# Mutating a minibinder against plant profilin

The target is profilin, an actin-binding protein, here from a flowering plant.

Target sequence: MSWQAYVDDQLMGSGYLSAAAITGHDGGLRAKSSTFPEEIKAIMDGFTEPGLLYQNGVPLGGTKYLVVEATSASIYGKKGAGGIIIRKTVNTIIIGIYNENVSPGNSAMVVEKLGDYLEENGY

Starting binder, 80 residues: HRLSEDELIRVLLDRLYEVSKTRSDEEIFSPENFLGLFSPEIVANIEMHMAENHLSLDEMIRVMRNRLPIEIENRERAAQ

Folding the sequences together gives this model.
Amino acid sequence: MSWQAYVDDQLMGSGYLSAAAITGHDGGLRAKSSTFPEEIKAIMDGFTEPGLLYQNGVPLGGTKYLVVEATSASIYGKKGAGGIIIRKTVNTIIIGIYNENVSPGNSAMVVEKLGDYLEENGY
Amino acid sequence: HRLSEDELIRVLLDRLYEVSKTRSDEEIFSPENFLGLFSPEIVANIEMHMAENHLSLDEMIRVMRNRLPIEIENRERAAQ
């Protein structure tokens, strides 16, 4: 399955995300939804230095998400009623953005399930 | 007396840094004790911030618990 199909069908098709992207660990874009902001590099810099994410938040698309929780594999941020979920796998980073019309738990589940699937398949 | 998010977090970190010198993380970051560390005016700002961002108290505590070690490290590095 293509990277764009993962974004379009599994992430955006869930109805629980307003924007999504998948990148490599070097920040190289593999696919994104049309709604996803162009400023991917800012996320990658913060992800390589996790303390900066906690200290500065996750800046994306003119929004700064307050980091509520971060593990070695996942980062969860909030701003207003919306938020961001970032899941790291062996070879990818999955980024999902949600807005006020969805449960954050459902949005997180969609991103984490794709991340688990990609990890199990060696990505 | 209405603080921005950045101003609020700095006020909270300033207070938590001082308290951390004499109290354990469990004392600081318990739901029963956390808000009591701050003045009524700051508590009101915390509650507005939580409402604006749909944060539970547990989530707000987690935010500050994650930030405090970084703040301690930053201040200790600057004081070298």

The target site spans helical residues G51 and Y54 to N56, strand residues L66 to A70, K78 and K79, and loop residues G57, G80 and A81. All structures and outcomes here are computed, and none has been checked by experiment. Each trial mutates the reference, meaning the best binder so far.

## Trial 1: L to F at position 57

Problem: Binder L57, in helix 5, has no lasting target contact. What does an aromatic ring do here?

Solution: The mutation is predicted to be harmless but is not kept. F57 also stays clear of the target.

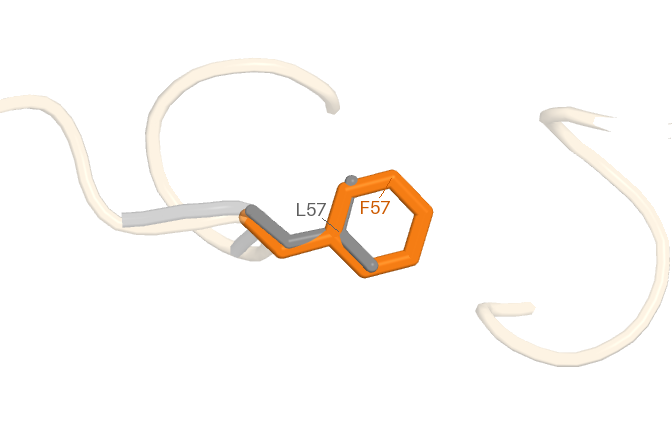
L to F at position 57, with old side chain gray, new orange, and no target residue (blue in other close-ups) near enough to draw. The close-ups each come from a single predicted structure, whose polar contacts are dashed; a bond that most other predictions lack is treated as absent in the text.

## Trial 2: H to F at position 49

Problem: Binder H49, in helix 4, grazes target L66. How does phenylalanine compare?

Solution: The variant is predicted to bind more tightly and becomes the reference. F49 rests against L66, probably because a nonpolar ring suits leucine better than polar histidine does.

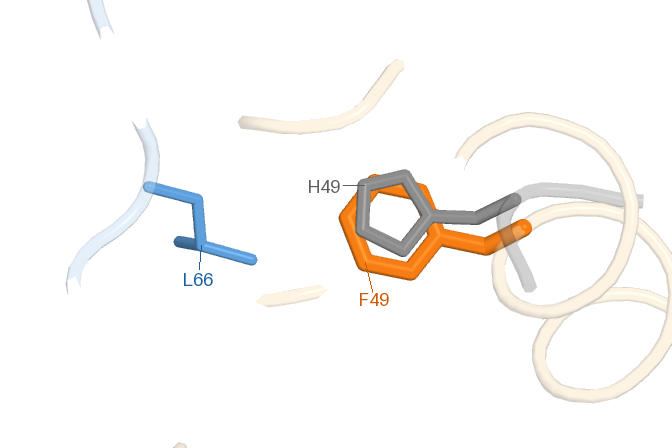
H to F at position 49, beside target L66.

## Trial 3: N to Q at position 45, M to R at 48, I to V at 70, I to K at 72

Problem: Binder I70, in helix 5, lies against target G51 and Q55, while N45, M48 and I72 make no lasting target contact. What follows when all four change?

Solution: The set is expected to enhance affinity, and all four enter the reference. V70 keeps the G51 contact, and the others remain off the interface. The contacts don't explain the gain, and no single mutation can be credited.

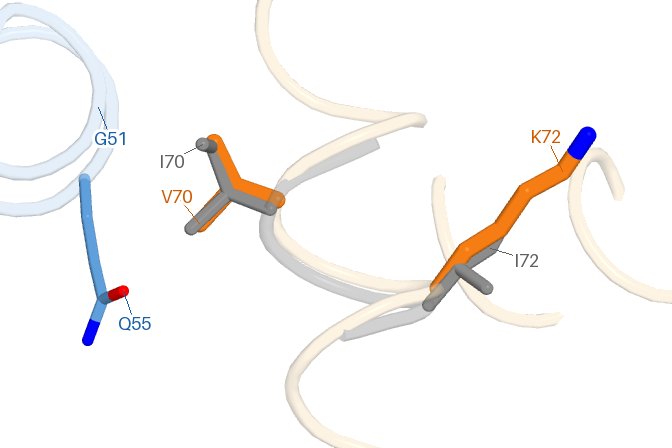
I to V at position 70 and I to K at 72, with target G51 and Q55.

## Trial 4: H to W at position 54

Problem: Binder loop residue H54 touches target A81 and forms a backbone hydrogen bond with target K78. Does a larger ring matter?

Solution: Predicted binding is essentially unchanged, so H54 stays. W54 makes the same contacts, and a backbone bond needs no particular ring.

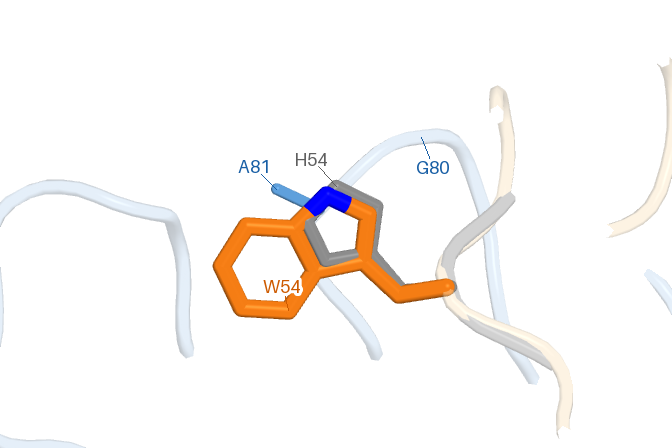
H to W at position 54, near target G80 and A81.

## Trial 5: L to E at position 55

Problem: Binder loop residue L55 brushes target L66, V68 and K78. What does a negative charge do here?

Solution: The mutation is predicted to be very harmful and is dropped. The binder can no longer be placed reliably. Burying a charge beside L66 and V68 may cost more than nearby K78 repays.

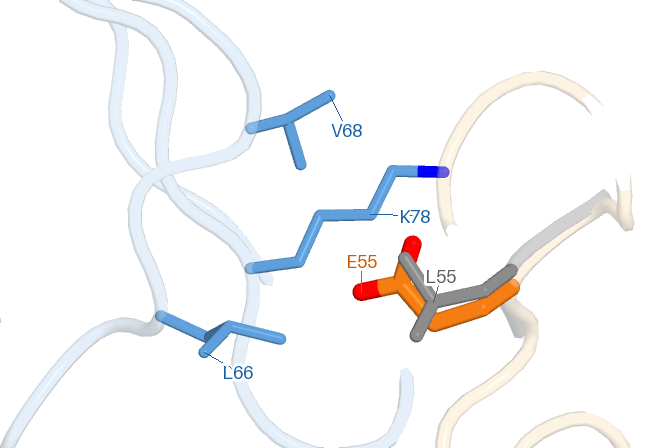
L to E at position 55, overlaid on the reference pose, with target L66, V68 and K78.

## Trial 6: R to P at position 62

Problem: Binder R62, in helix 5, touches target V68 and E69, forming a salt bridge with the latter. What happens with proline?

Solution: The change is predicted to be harmless, though it is not adopted. P62 only skims V68, and binder E59 loses its contacts with target V68 and K78. New hydrogen bonds, from binder N53 to target K78 and binder R67 to target V67, may compensate.

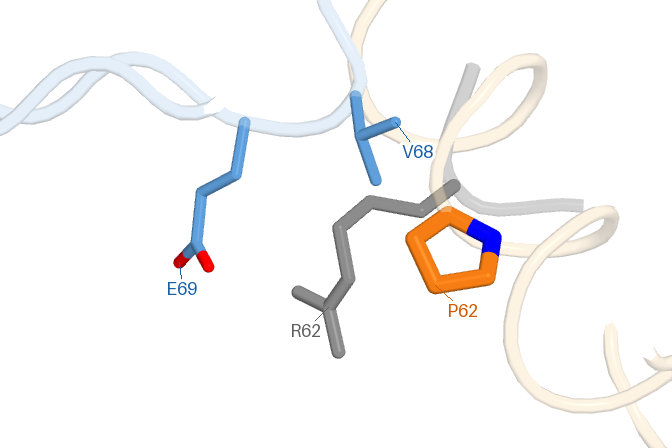
R to P at position 62, with target V68 and E69.

## Trial 7: F to Y at position 49, E to A at 52, E to I at 59, V to A at 70

Problem: Binder F49 meets target L66, E52 grazes target G80 and A81, and V70 meets target G51. Binder E59 touches target V68 and forms a salt bridge with K78. How do these four replacements fare?

Solution: The variant is predicted to bind far more weakly and is discarded. Its placement is uncertain. Removing the charge at 59 could contribute, but the effects cannot be separated.

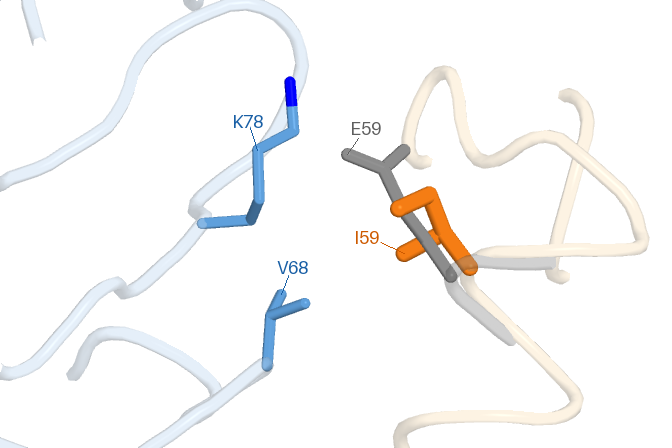
E to I at position 59, with target V68 and K78.

## Trial 8: E to I at position 52, E to Q at 59, R to N at 67, V to A at 70

Problem: Binder R67, in helix 5, lies along target Y54 and Q55 and hydrogen-bonds to the Y54 backbone. What if it changes along with E52, E59 and V70, whose contacts are as above?

Solution: The combination is expected to reduce affinity, so the reference stands. I52 skims target G80, and A70 touches G51 and Q55. Q59 and N67 still meet V68 and Y54 respectively, but the salt bridge and hydrogen bond are gone, and either loss may matter.

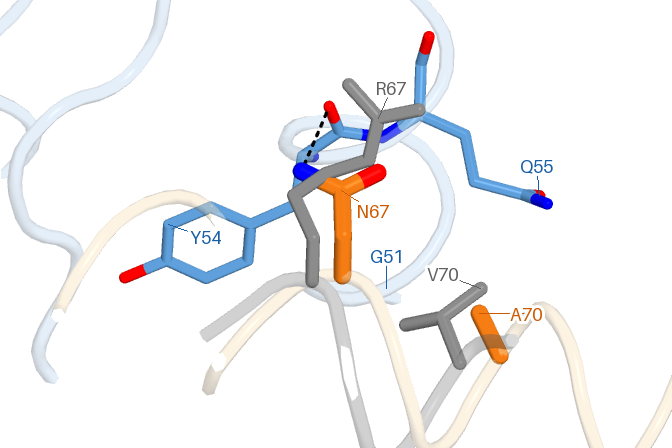
R to N at position 67 and V to A at 70, with target G51, Y54 and Q55.

## Trial 9: E to R at position 5

Problem: Binder E5, in helix 1, forms a salt bridge with target K79. What does reversing its charge do?

Solution: Predicted affinity falls sharply, and E5 stays. No dependable binding arrangement emerges, plausibly because arginine repels the lysine that glutamate attracts.

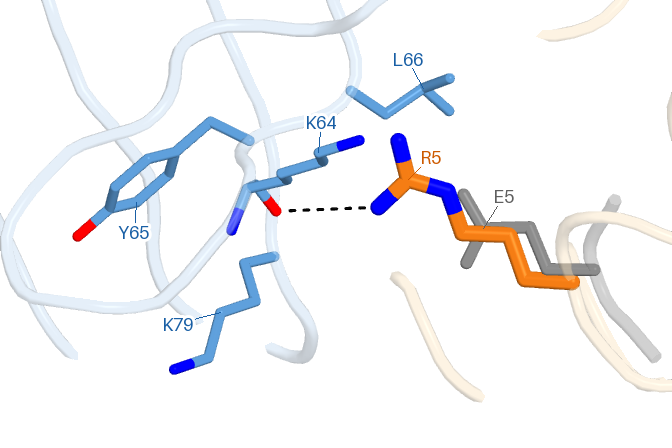
E to R at position 5, with target K64, Y65, L66 and K79.

## Trial 10: R to E at position 67

Problem: Binder R67 contacts target Y54 and Q55, with a hydrogen bond to the Y54 backbone. How does glutamate compare?

Solution: This mutation is predicted to be very harmful and is rejected. E67 only brushes Q55, while binder R62 loses its salt bridge and binder N66 its hydrogen bond. Like asparagine, glutamate probably lacks the reach, and it cannot donate a hydrogen bond to a backbone carbonyl.

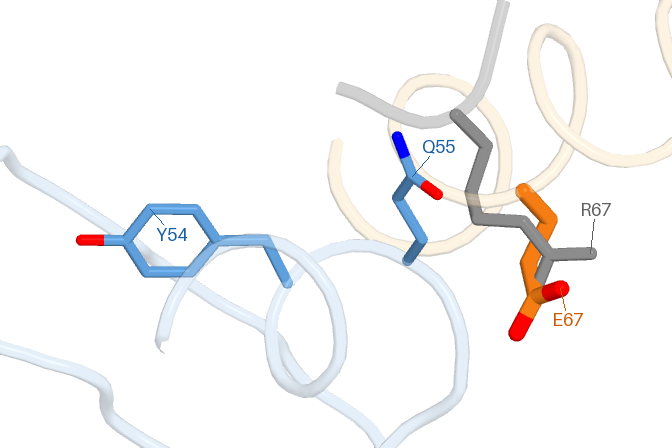
R to E at position 67, with target Y54 and Q55.

## Trial 11: E to T at position 59

Problem: Binder E59, in helix 5, lies against target V68 and pairs with K78. What does a short, neutral side chain do?

Solution: Much weaker binding is predicted, so E59 remains. The complex has no reliable pose. Length and charge may both count, although the proline variant in trial 6 loses these contacts without a predicted penalty.

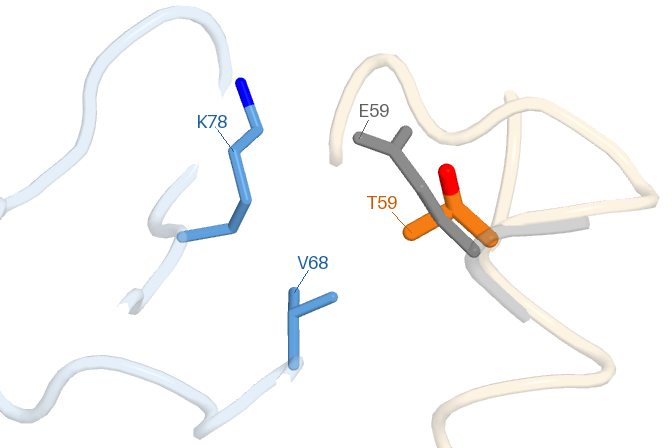
E to T at position 59, with target V68 and K78.

## Trial 12: N to E at position 74

Problem: Binder N74, in helix 5, hydrogen-bonds to target Q55. What changes with an acid here?

Solution: The swap is expected to reduce affinity and is not kept. E74 makes only glancing contact with Q55, suggesting that asparagine's shorter amide is better placed for the bond.

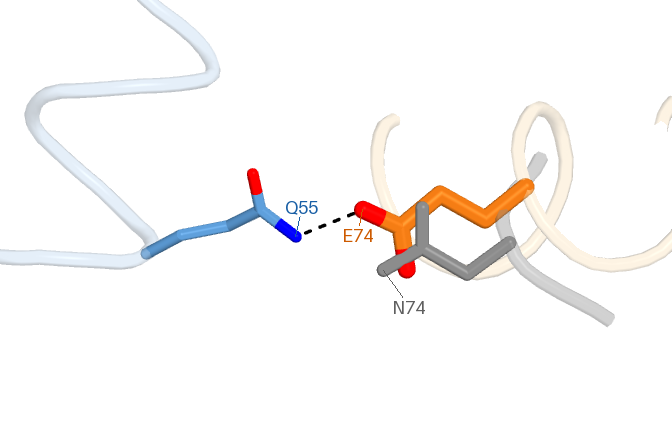
N to E at position 74, beside target Q55.

## Trial 13: V to R at position 63

Problem: Binder V63, in helix 5, sits against target L66 and V68. What is the effect of arginine?

Solution: The variant is predicted to bind far more weakly, and V63 stays. Its position on the target is unresolved. A long, charged side chain probably fits poorly into this nonpolar patch.

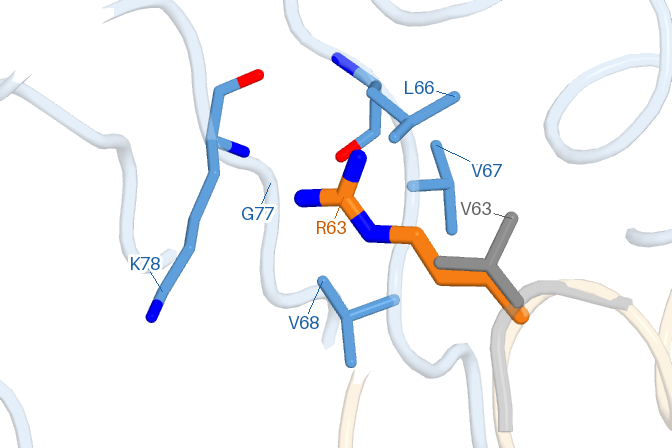
V to R at position 63, overlaid on the reference pose, with target L66, V67, V68, G77 and K78.

## Trial 14: L to I at position 55, R to K at 62, V to A at 63, N to F at 74

Problem: Binder L55 and V63 adjoin target L66 and V68, R62 pairs with target E69, and N74 bonds to target Q55. What do the four mutations do together?

Solution: They are expected to reduce affinity greatly, and none is kept. I55 rests on target V68 and K78, and K62 preserves the salt bridge. However, A63 makes only faint contacts, F74 leaves Q55, and binder N66 loses its hydrogen bond. The cost may be shared among these losses.

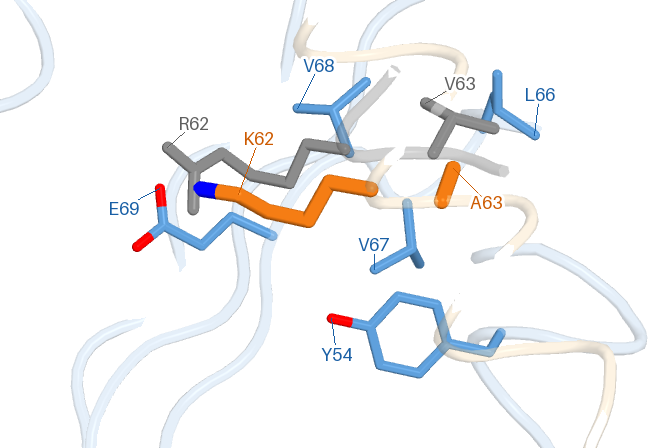
R to K at position 62 and V to A at 63, with target Y54, L66, V67, V68 and E69.

## Trial 15: N to Y at position 66

Problem: Binder N66, in helix 5, touches target Y54 and hydrogen-bonds to the target's V68 backbone. How does tyrosine fare?

Solution: The variant is predicted to bind far more tightly and becomes the reference. Y66 lies against target Y54, V67, E69 and A70 and hydrogen-bonds to the A70 backbone. Its ring likely covers more surface while its hydroxyl supplies a polar anchor. Binder R62 trades its salt bridge for a bond to the V68 backbone, and binder N53 gains contact with target L66.

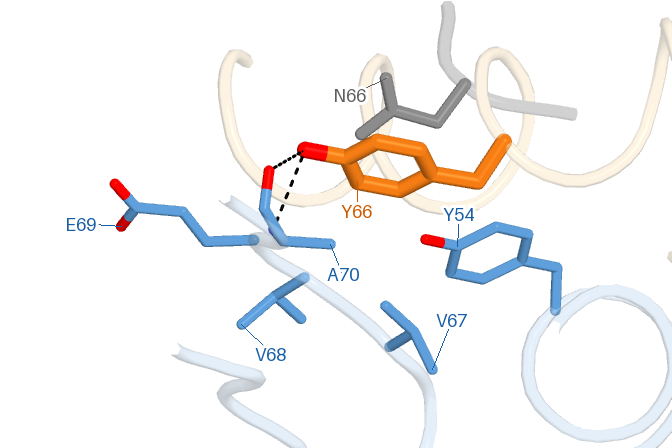
N to Y at position 66, with target Y54, V67, V68, E69 and A70.

## Trial 16: N to S at position 53

Problem: Binder N53, in helix 4, touches target L66 and hydrogen-bonds to the target's G80 backbone. What does a smaller polar residue do?

Solution: The mutation is predicted to be very harmful, so N53 stays. S53 merely grazes target K78 and G80, and seems too short for either original interaction.

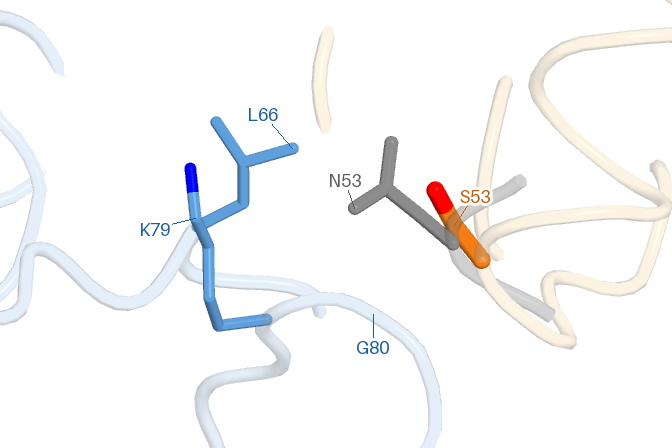
N to S at position 53, with target L66, K79 and G80.

## Trial 17: V to L at position 70

Problem: In the current reference, binder V70 rests against target G51 and Q55. How does leucine compare?

Solution: A large drop in affinity is predicted, and V70 remains. L70 touches the same residues, so the contacts don't explain the result. Shape may matter, since both valine and the original isoleucine branch next to the backbone.

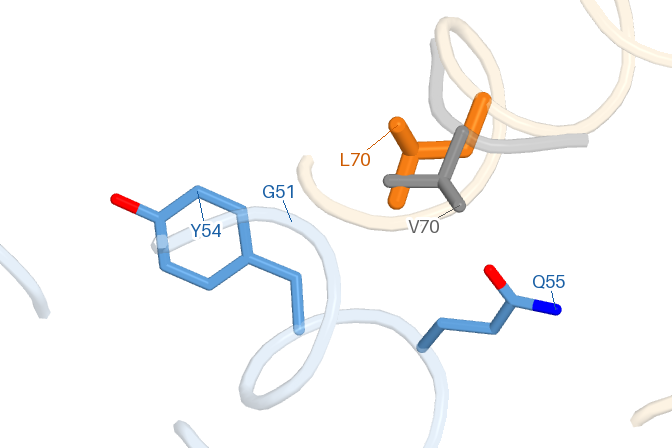
V to L at position 70, with target G51, Y54 and Q55.

## The final design

The best design comes from trial 15 and carries the mutations of trials 2, 3 and 15. It is predicted to bind far more tightly than the starting binder, with a confidently modelled interface.

Final sequence: HRLSEDELIRVLLDRLYEVSKTRSDEEIFSPENFLGLFSPEIVAQIERFMAENHLSLDEMIRVMRYRLPVEKENRERAAQ

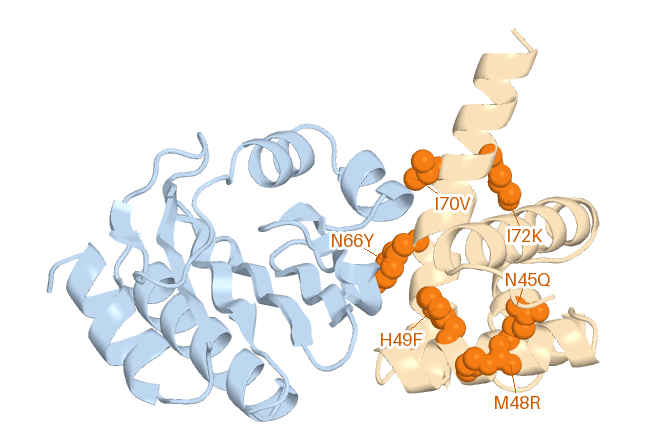
The final complex, with target pale blue, binder pale orange and side chains that differ from the start as orange spheres.

## What this target wants

The predictions favor nonpolar binder residues around target L66 and V68: phenylalanine at 49, leucine at 55 and valine at 63. They also favor tyrosine at 66, spanning target Y54 and the strand out to A70, and valine at 70 against G51 and Q55.

Around this core, they favor binder E5 and E59 facing target K79 and K78, and hydrogen bonds from binder N53 to G80, R67 to Y54 and Q55, and N74 to Q55. Binder positions 54, 57 and 62 tolerate the single mutations tried.

The predictions argue against glutamate at 55, 67 or 74, arginine at 5 or 63, short replacements at 53 or 59, and leucine at 70.